The binder covers a patch of the GIN domain of a Xanthocytophaga autotransporter adhesin, where neighbouring strands run into glycine-rich loops. The strands offer a partly hydrophobic face, and the loops present a tryptophan, an arginine and stretches of exposed backbone. All structures and effects on binding here are computed, not measured, and may be mistaken.

Target sequence: MKTLEVSVGQKEKIVWDTNQDAAISVGGGSSVLAIVKCPENTIELSIVGGSTIEIYGECKHLIVKKATAGSYLNLNSFFCEEATIELADWGASLELSVSRIIHSACLKRASILVFSGSPQVSNINLYGGSVIEQRDSD

Starting binder sequence: MKEKVKKIVKDTPEDVFDETDAEIEEILDEISARVMKEFKKEAKKLGISLFDFMVKYGKVYYDEAEKEVLKEVKKRGGKYTFNNN

Modelled complex:
Amino acid sequence: MKTLEVSVGQKEKIVWDTNQDAAISVGGGSSVLAIVKCPENTIELSIVGGSTIEIYGECKHLIVKKATAGSYLNLNSFFCEEATIELADWGASLELSVSRIIHSACLKRASILVFSGSPQVSNINLYGGSVIEQRDSD
Amino acid sequence: MKEKVKKIVKDTPEDVFDETDAEIEEILDEISARVMKEFKKEAKKLGISLFDFMVKYGKVYYDEAEKEVLKEVKKRGGKYTFNNN
């Protein structure tokens, strides 16, 4: 697994279309635009400190290791078969497109997850007024 | 919005700010749930979805809540570390 790190306070563009798993870590106050085309691979995300990431493309399994502190994950155009949200915390906002399954999601302290697609959904834990919603406005 | 977050933290009963980390986590859950209720009211007032509101104001919530809770915990002799990385 390759690790891609974006430092604090950066504005970065990432392209990842190799046949390899990746972990993207975004430091606080950053804005990232990514094109990720890895249909057979796992992509891990760690987004903190009010950062924004927008991803286009596809992967097999999206793992959000953490999304915290008012971060915003705009993944509506990132088409994943599977997703796992290990932690969304402290006012994090995630929008996802998932086709097969959300294995689990843990949302804490006023975080919100909105997803499109018609996946199976399991192991949902919501704390601190957190919300999960399915969006089928298409 | 930050004044509403400050009020919610200050209106939390003082006996809920006990010394243990587990009790502090319960307090944070209650404060956050109250903040989310205010977010829902504000989003309705602005005529936007809760999600669109959260995208814009989620960081404001974190910044204000961290300050107020840490201040309150220190006043009562407790310890708590926010993990914001």

The 85-residue minibinder meets this surface mainly through its second and third helices. Each candidate makes changes to the parent, the best design so far, and is compared with it.

## Candidate 1

Met36Phe, Phe51Asp and Lys59Gln are predicted to diminish binding sharply. No reliable pose emerges. In the parent, Phe51 of helix 3 lies across the target's Tyr72, Ser93, Leu94, Glu95, Ile112 and Val114. A carboxylate probably suits that partly hydrophobic, acid-bearing site poorly, though the other changes also alter contact residues.

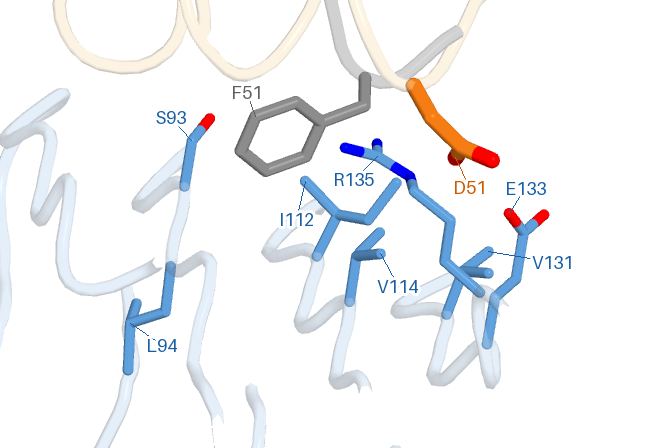
Phe51Asp laid onto the parent's pose near the target's Leu94, Ile112 and Val114, with the old side chain gray, the new one orange and target residues blue. Dashes in these pictures mark polar contacts in a single prediction; the description keeps to bonds found in a majority of the models.

## Candidate 2

Asp29Asn, Tyr61Phe and Lys79Ser are predicted to boost binding. In helix 2, Asn29 settles against the target's Gly128, which the aspartate only grazed. Phe61 keeps the target's Trp90 and Ala110 and adds Arg109, while loop position 79 stays out of contact. Shedding a charge and a hydroxyl may make burial easier. This becomes the parent.

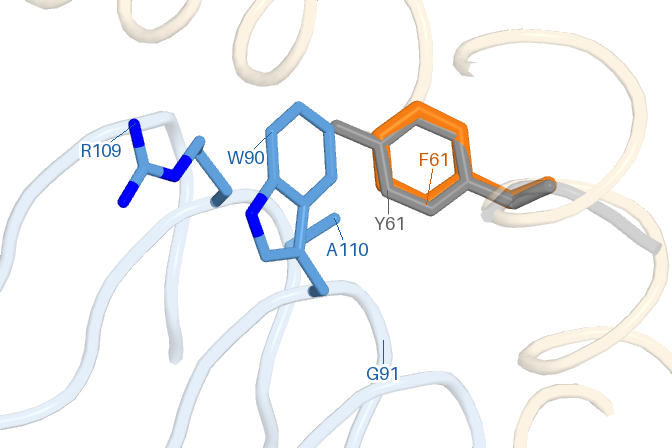
Tyr61Phe beside the target's Trp90, Arg109 and Ala110.

## Candidate 3

With Glu25Asp and Met54Asp, predicted binding is greatly diminished. The binder has no dependable placement. Aspartate may be too short for Glu25's salt bridge to the target's Arg109, and at 54 it puts a charge where methionine rests on the target's Gly91 and Ile112.

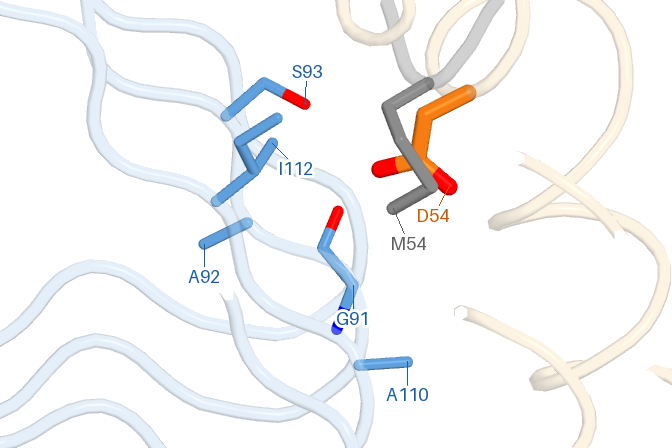
Met54Asp laid onto the parent's pose near the target's Gly91 and Ile112.

## Candidate 4

Asn29Asp, Ser32Glu and Phe51Met are predicted to diminish binding severely. The pose is uncertain. Asp29 restores the starting residue, Glu32 may crowd the serine's spot against the target's Arg109 and Gly128, and Met51 stays hydrophobic but lacks a broad ring.

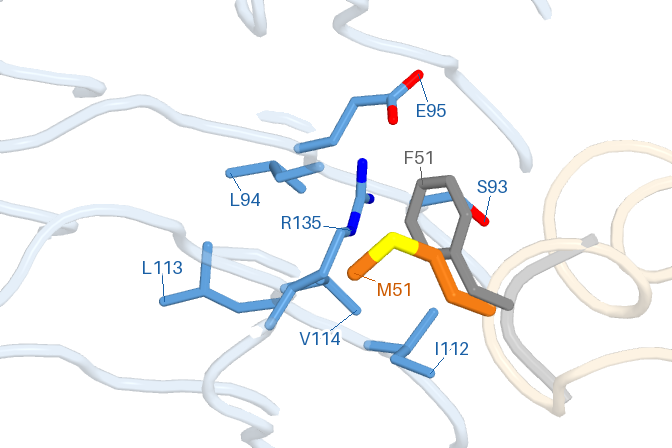
Phe51Met laid onto the parent's pose near the target's Leu94, Ile112 and Val114.

## Candidate 5

A large drop in binding is predicted for Glu25Lys, Asn29Glu and Phe82Val. Lys25 gives up the salt bridge to the target's Arg109. Glu29 hydrogen-bonds to the backbone of Arg109 and Gly128 but sits near the target's like-charged Asp89. In the binder's tail, Val82 loses phenylalanine's contact with the target's Trp90.

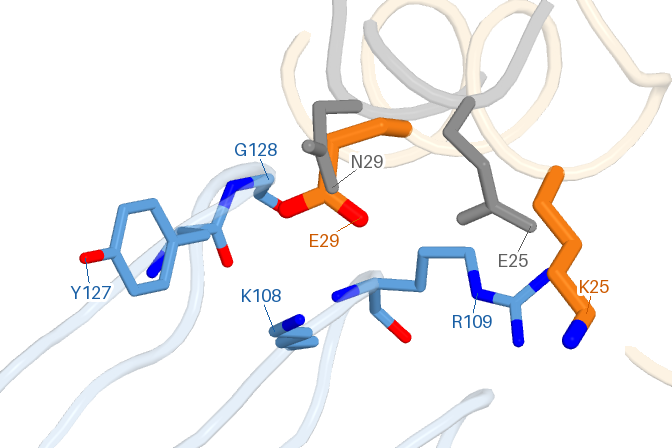
Asn29Glu and Glu25Lys near the target's Lys108, Arg109, Tyr127 and Gly128.

## Candidate 6

Ala33Arg and Leu50Tyr are predicted to diminish binding markedly. Arg33 still touches the target's Gly128, but alanine's backbone hydrogen bond to it is gone. Tyr50 keeps the target's Ile112, while the binder's Met36 loses the target's Ala110. The bulkier side chains may nudge helix 2 out of place.

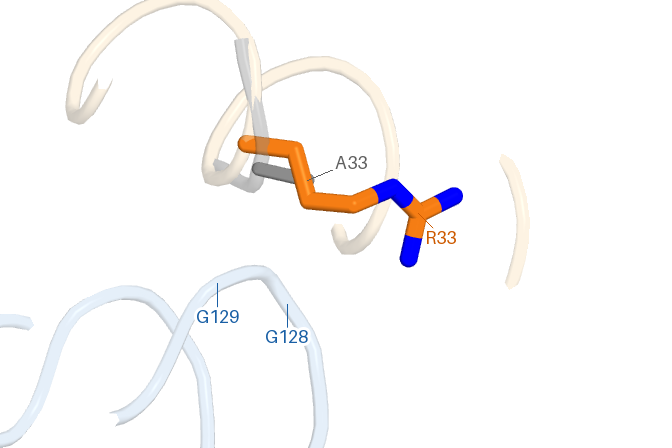
Ala33Arg beside the target's Gly128 and Gly129.

## Candidate 7

Together, Leu28Arg, Lys59His and Phe82Tyr greatly diminish predicted binding. No trustworthy pose results. The parent's Leu28 and Phe82 both lean on the target's Trp90, so added charge and polarity may spoil that packing. His59 is also shorter than the lysine that reaches the target's Gly50.

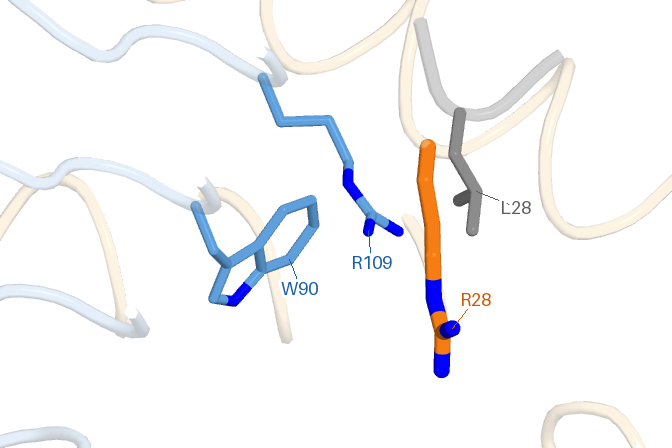
Leu28Arg near the target's Trp90 and Arg109.

## Candidate 8

Glu25Ala, Met36Phe and Val55Ile are predicted to diminish binding steeply. The placement is unresolved. Alanine cannot pair with the target's Arg109, and a rigid ring may not fit where Met36 meets the target's Ala110 and Gly129. Isoleucine adds bulk where Val55 touches the target's Tyr72.

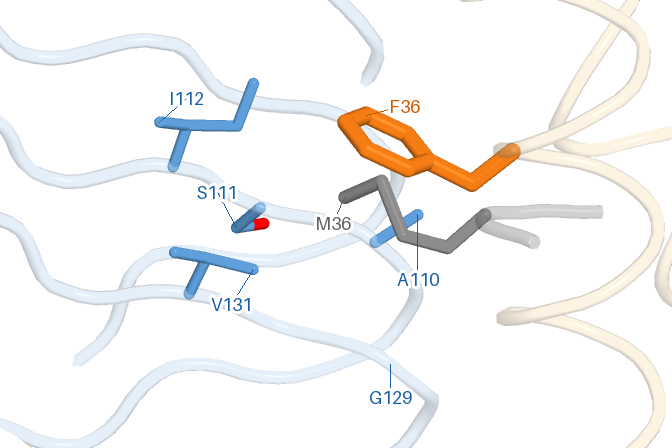
Met36Phe near the target's Ala110, Ile112 and Gly129.

## Candidate 9

For Ser32Trp, Met54Leu and Tyr62Leu, the prediction is much diminished binding. The complex cannot be modelled with confidence. Tryptophan is probably too large for the serine's place against the target's Gly128. Leu54 branches where methionine is slender, and Leu62 removes a ring from the target's Ala69 and Trp90.

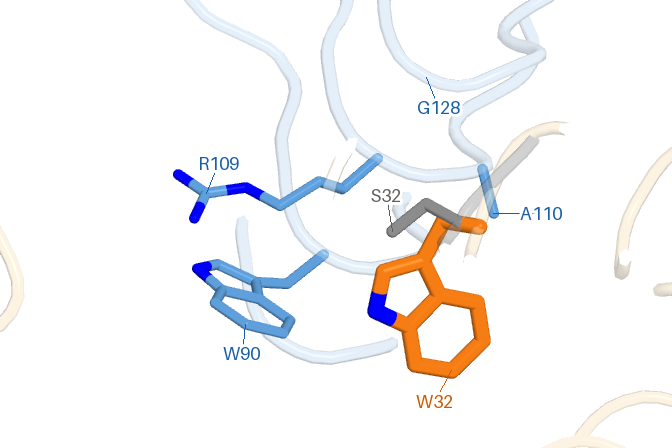
Ser32Trp near the target's Trp90, Arg109 and Gly128.

## Candidate 10

Glu66Lys and Gly78Gln are predicted to boost binding. Neither position, in helix 3 and the tail respectively, steadily touches the target before or after. Elsewhere, the binder's Asn29 gains backbone hydrogen bonds from its contacts with the target's Arg109 and Gly128 and packs against Tyr127, while the binder's Met54 leaves the target's Gly91. The benefit appears indirect, and both changes carry forward.

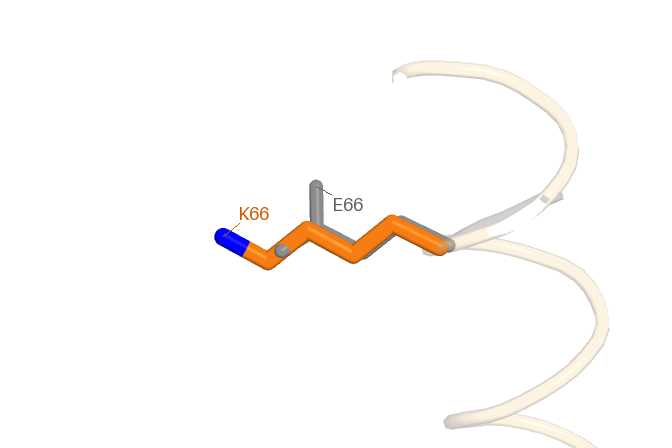
Glu66Lys, with no target residue close enough to draw.

## Candidate 11

Asn29Tyr and Phe51Tyr are predicted to diminish binding strongly. Tyr29 spreads over the target's Lys108, Arg109, Tyr127 and Gly128 but forfeits asparagine's hydrogen bonds. Tyr51 keeps phenylalanine's partners, so the contacts reveal no cost there, although its hydroxyl may be awkward to bury.

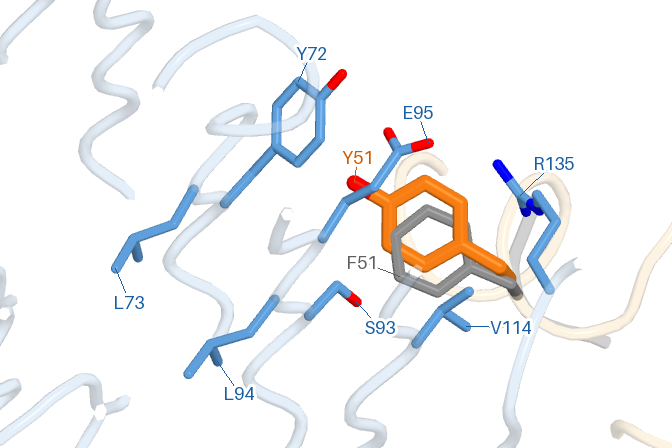
Phe51Tyr among the target's Tyr72, Leu94, Glu95 and Val114.

## Candidate 12

Pro13Val, Lys59Arg and Asn84Gly are predicted to boost binding greatly. Lysine only rested on the target's Gly49 and Gly50, whereas Arg59 hydrogen-bonds to the Gly49 backbone. Asn84 merely brushed the target, but Gly84 bonds through its backbone to the target's Gly49 and Thr68, perhaps because glycine lets the tail approach closely. Val13, in helix 1, makes no steady contact. The binder's Met36 gains the target's Ile112, and Asn29 loses its hydrogen bonds. This is the new parent.

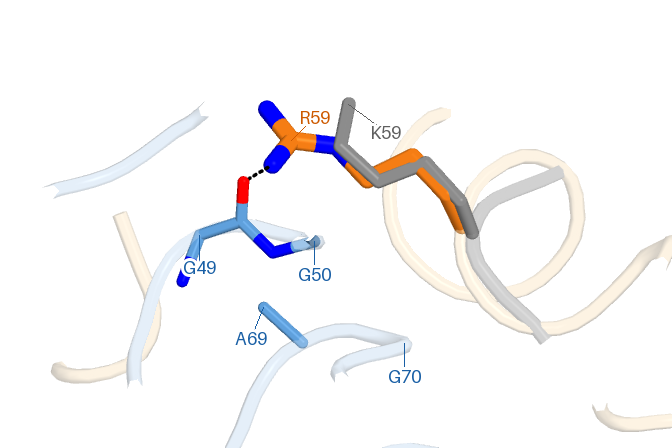
Lys59Arg beside the target's Gly49, Gly50, Ala69 and Gly70.

## Candidate 13

Leu28Met, Val55Glu and Phe82Ile diminish predicted binding. Met28 and Ile82 both keep the target's Trp90, with Met28 adding Arg109, and Glu55 still meets the target's Tyr72. The cost may lie in setting a charge against that ring, or in the binder's Met36 slipping off the target's Ile112.

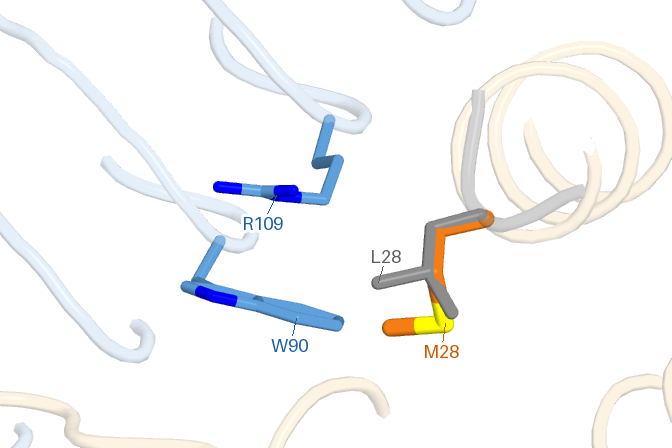
Leu28Met beside the target's Trp90 and Arg109.

## Candidate 14

Phe61Ser, Asn83Gln and Asn85His are predicted to diminish binding heavily. Serine loses the ring's contacts with the target's Trp90, Gly91 and Ala110, probably leaving a gap. Gln83 and His85 touch little or nothing. The binder's Arg59 switches its hydrogen bond to the target's Gly70, and Gly84 loses its bond to Gly49.

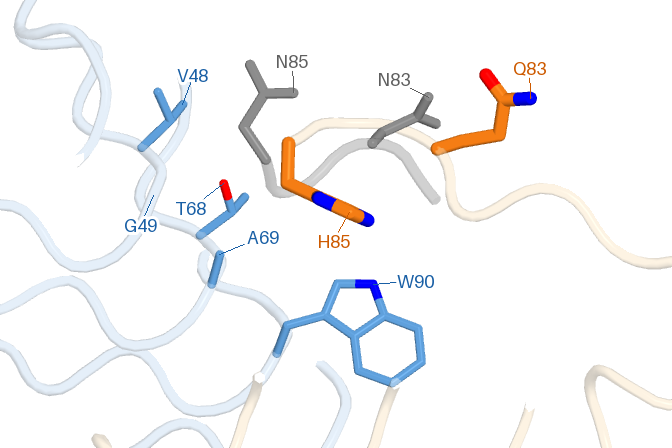
Asn85His and Asn83Gln near the target's Val48, Thr68, Ala69 and Trp90.

## Candidate 15

Predicted binding falls a long way with Tyr62Ile and Phe82Leu. Ile62 retains the target's Ala69 and Trp90, but Leu82 loses Trp90, and the binder's Gly84 loses its hydrogen bonds. The two rings may help hold the tail against the target.

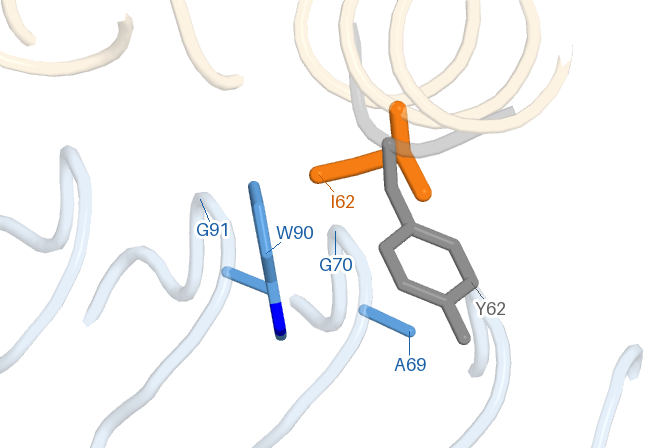
Tyr62Ile beside the target's Ala69, Gly70 and Trp90.

## Candidate 16

Lys4Arg, Lys56Ile and Asn85Asp are predicted to leave binding about the same. Positions 4 and 56 make no steady contact in either form, and the binder's last residue still only skims the target's Val48 and Gly49. The parent stays.

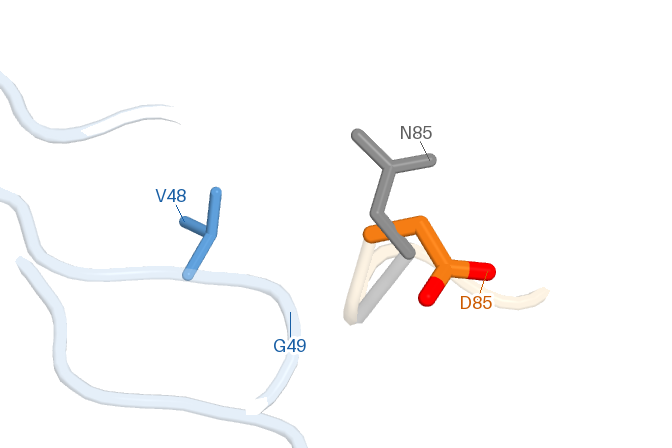
Asn85Asp near the target's Val48 and Gly49.

## Candidate 17

Asp18Ala, Tyr80Trp and Asn85Asp make little difference to predicted binding. Position 18 remains out of contact, Trp80 drops tyrosine's glancing touch on the target's Arg109, and Asp85 stays peripheral. These changes are not kept.

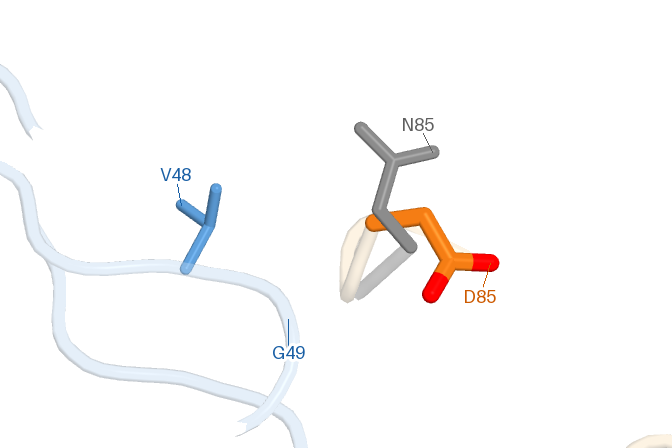
Asn85Asp beside the target's Val48 and Gly49.

## The resulting design

Candidate 12 is the best overall, predicted to bind far better than the start, with a confidently modelled interface. It carries Pro13Val, Asp29Asn, Lys59Arg, Tyr61Phe, Glu66Lys, Gly78Gln, Lys79Ser and Asn84Gly.

Final binder sequence: MKEKVKKIVKDTVEDVFDETDAEIEEILNEISARVMKEFKKEAKKLGISLFDFMVKYGRVFYDEAKKEVLKEVKKRGQSYTFNGN

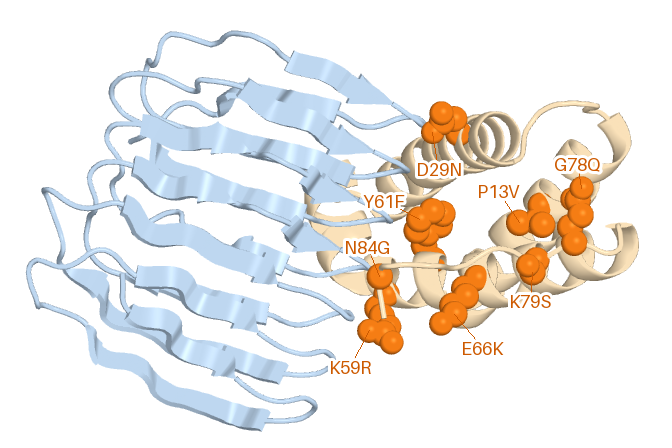
The final complex, with the target pale blue, the binder pale orange and side chains that differ from the start as orange spheres.

## What the target wants

Every candidate combines changes, so preferences at single positions are inferences. On the target's strands, the predictions favor the binder's Phe51 flanked by hydrophobic Leu50, Met54 and Val55, covering the target's Tyr72, Ile112 and Val114. Around the target's Trp90, they favor leucine at binder position 28 and aromatic rings at 61, 62 and 82.

By the target's Arg109 and Gly128 loops, they favor glutamate at binder position 25, neutral asparagine at 29, small residues at 32 and 33, and flexible methionine at 36. The target's exposed Gly49 backbone suits hydrogen bonds from the binder's Arg59 and Gly84.

The predictions weigh against charges in the hydrophobic patches, bulk where helix 2 lies close to the target, and losing the salt bridge or the rings around the target's Trp90.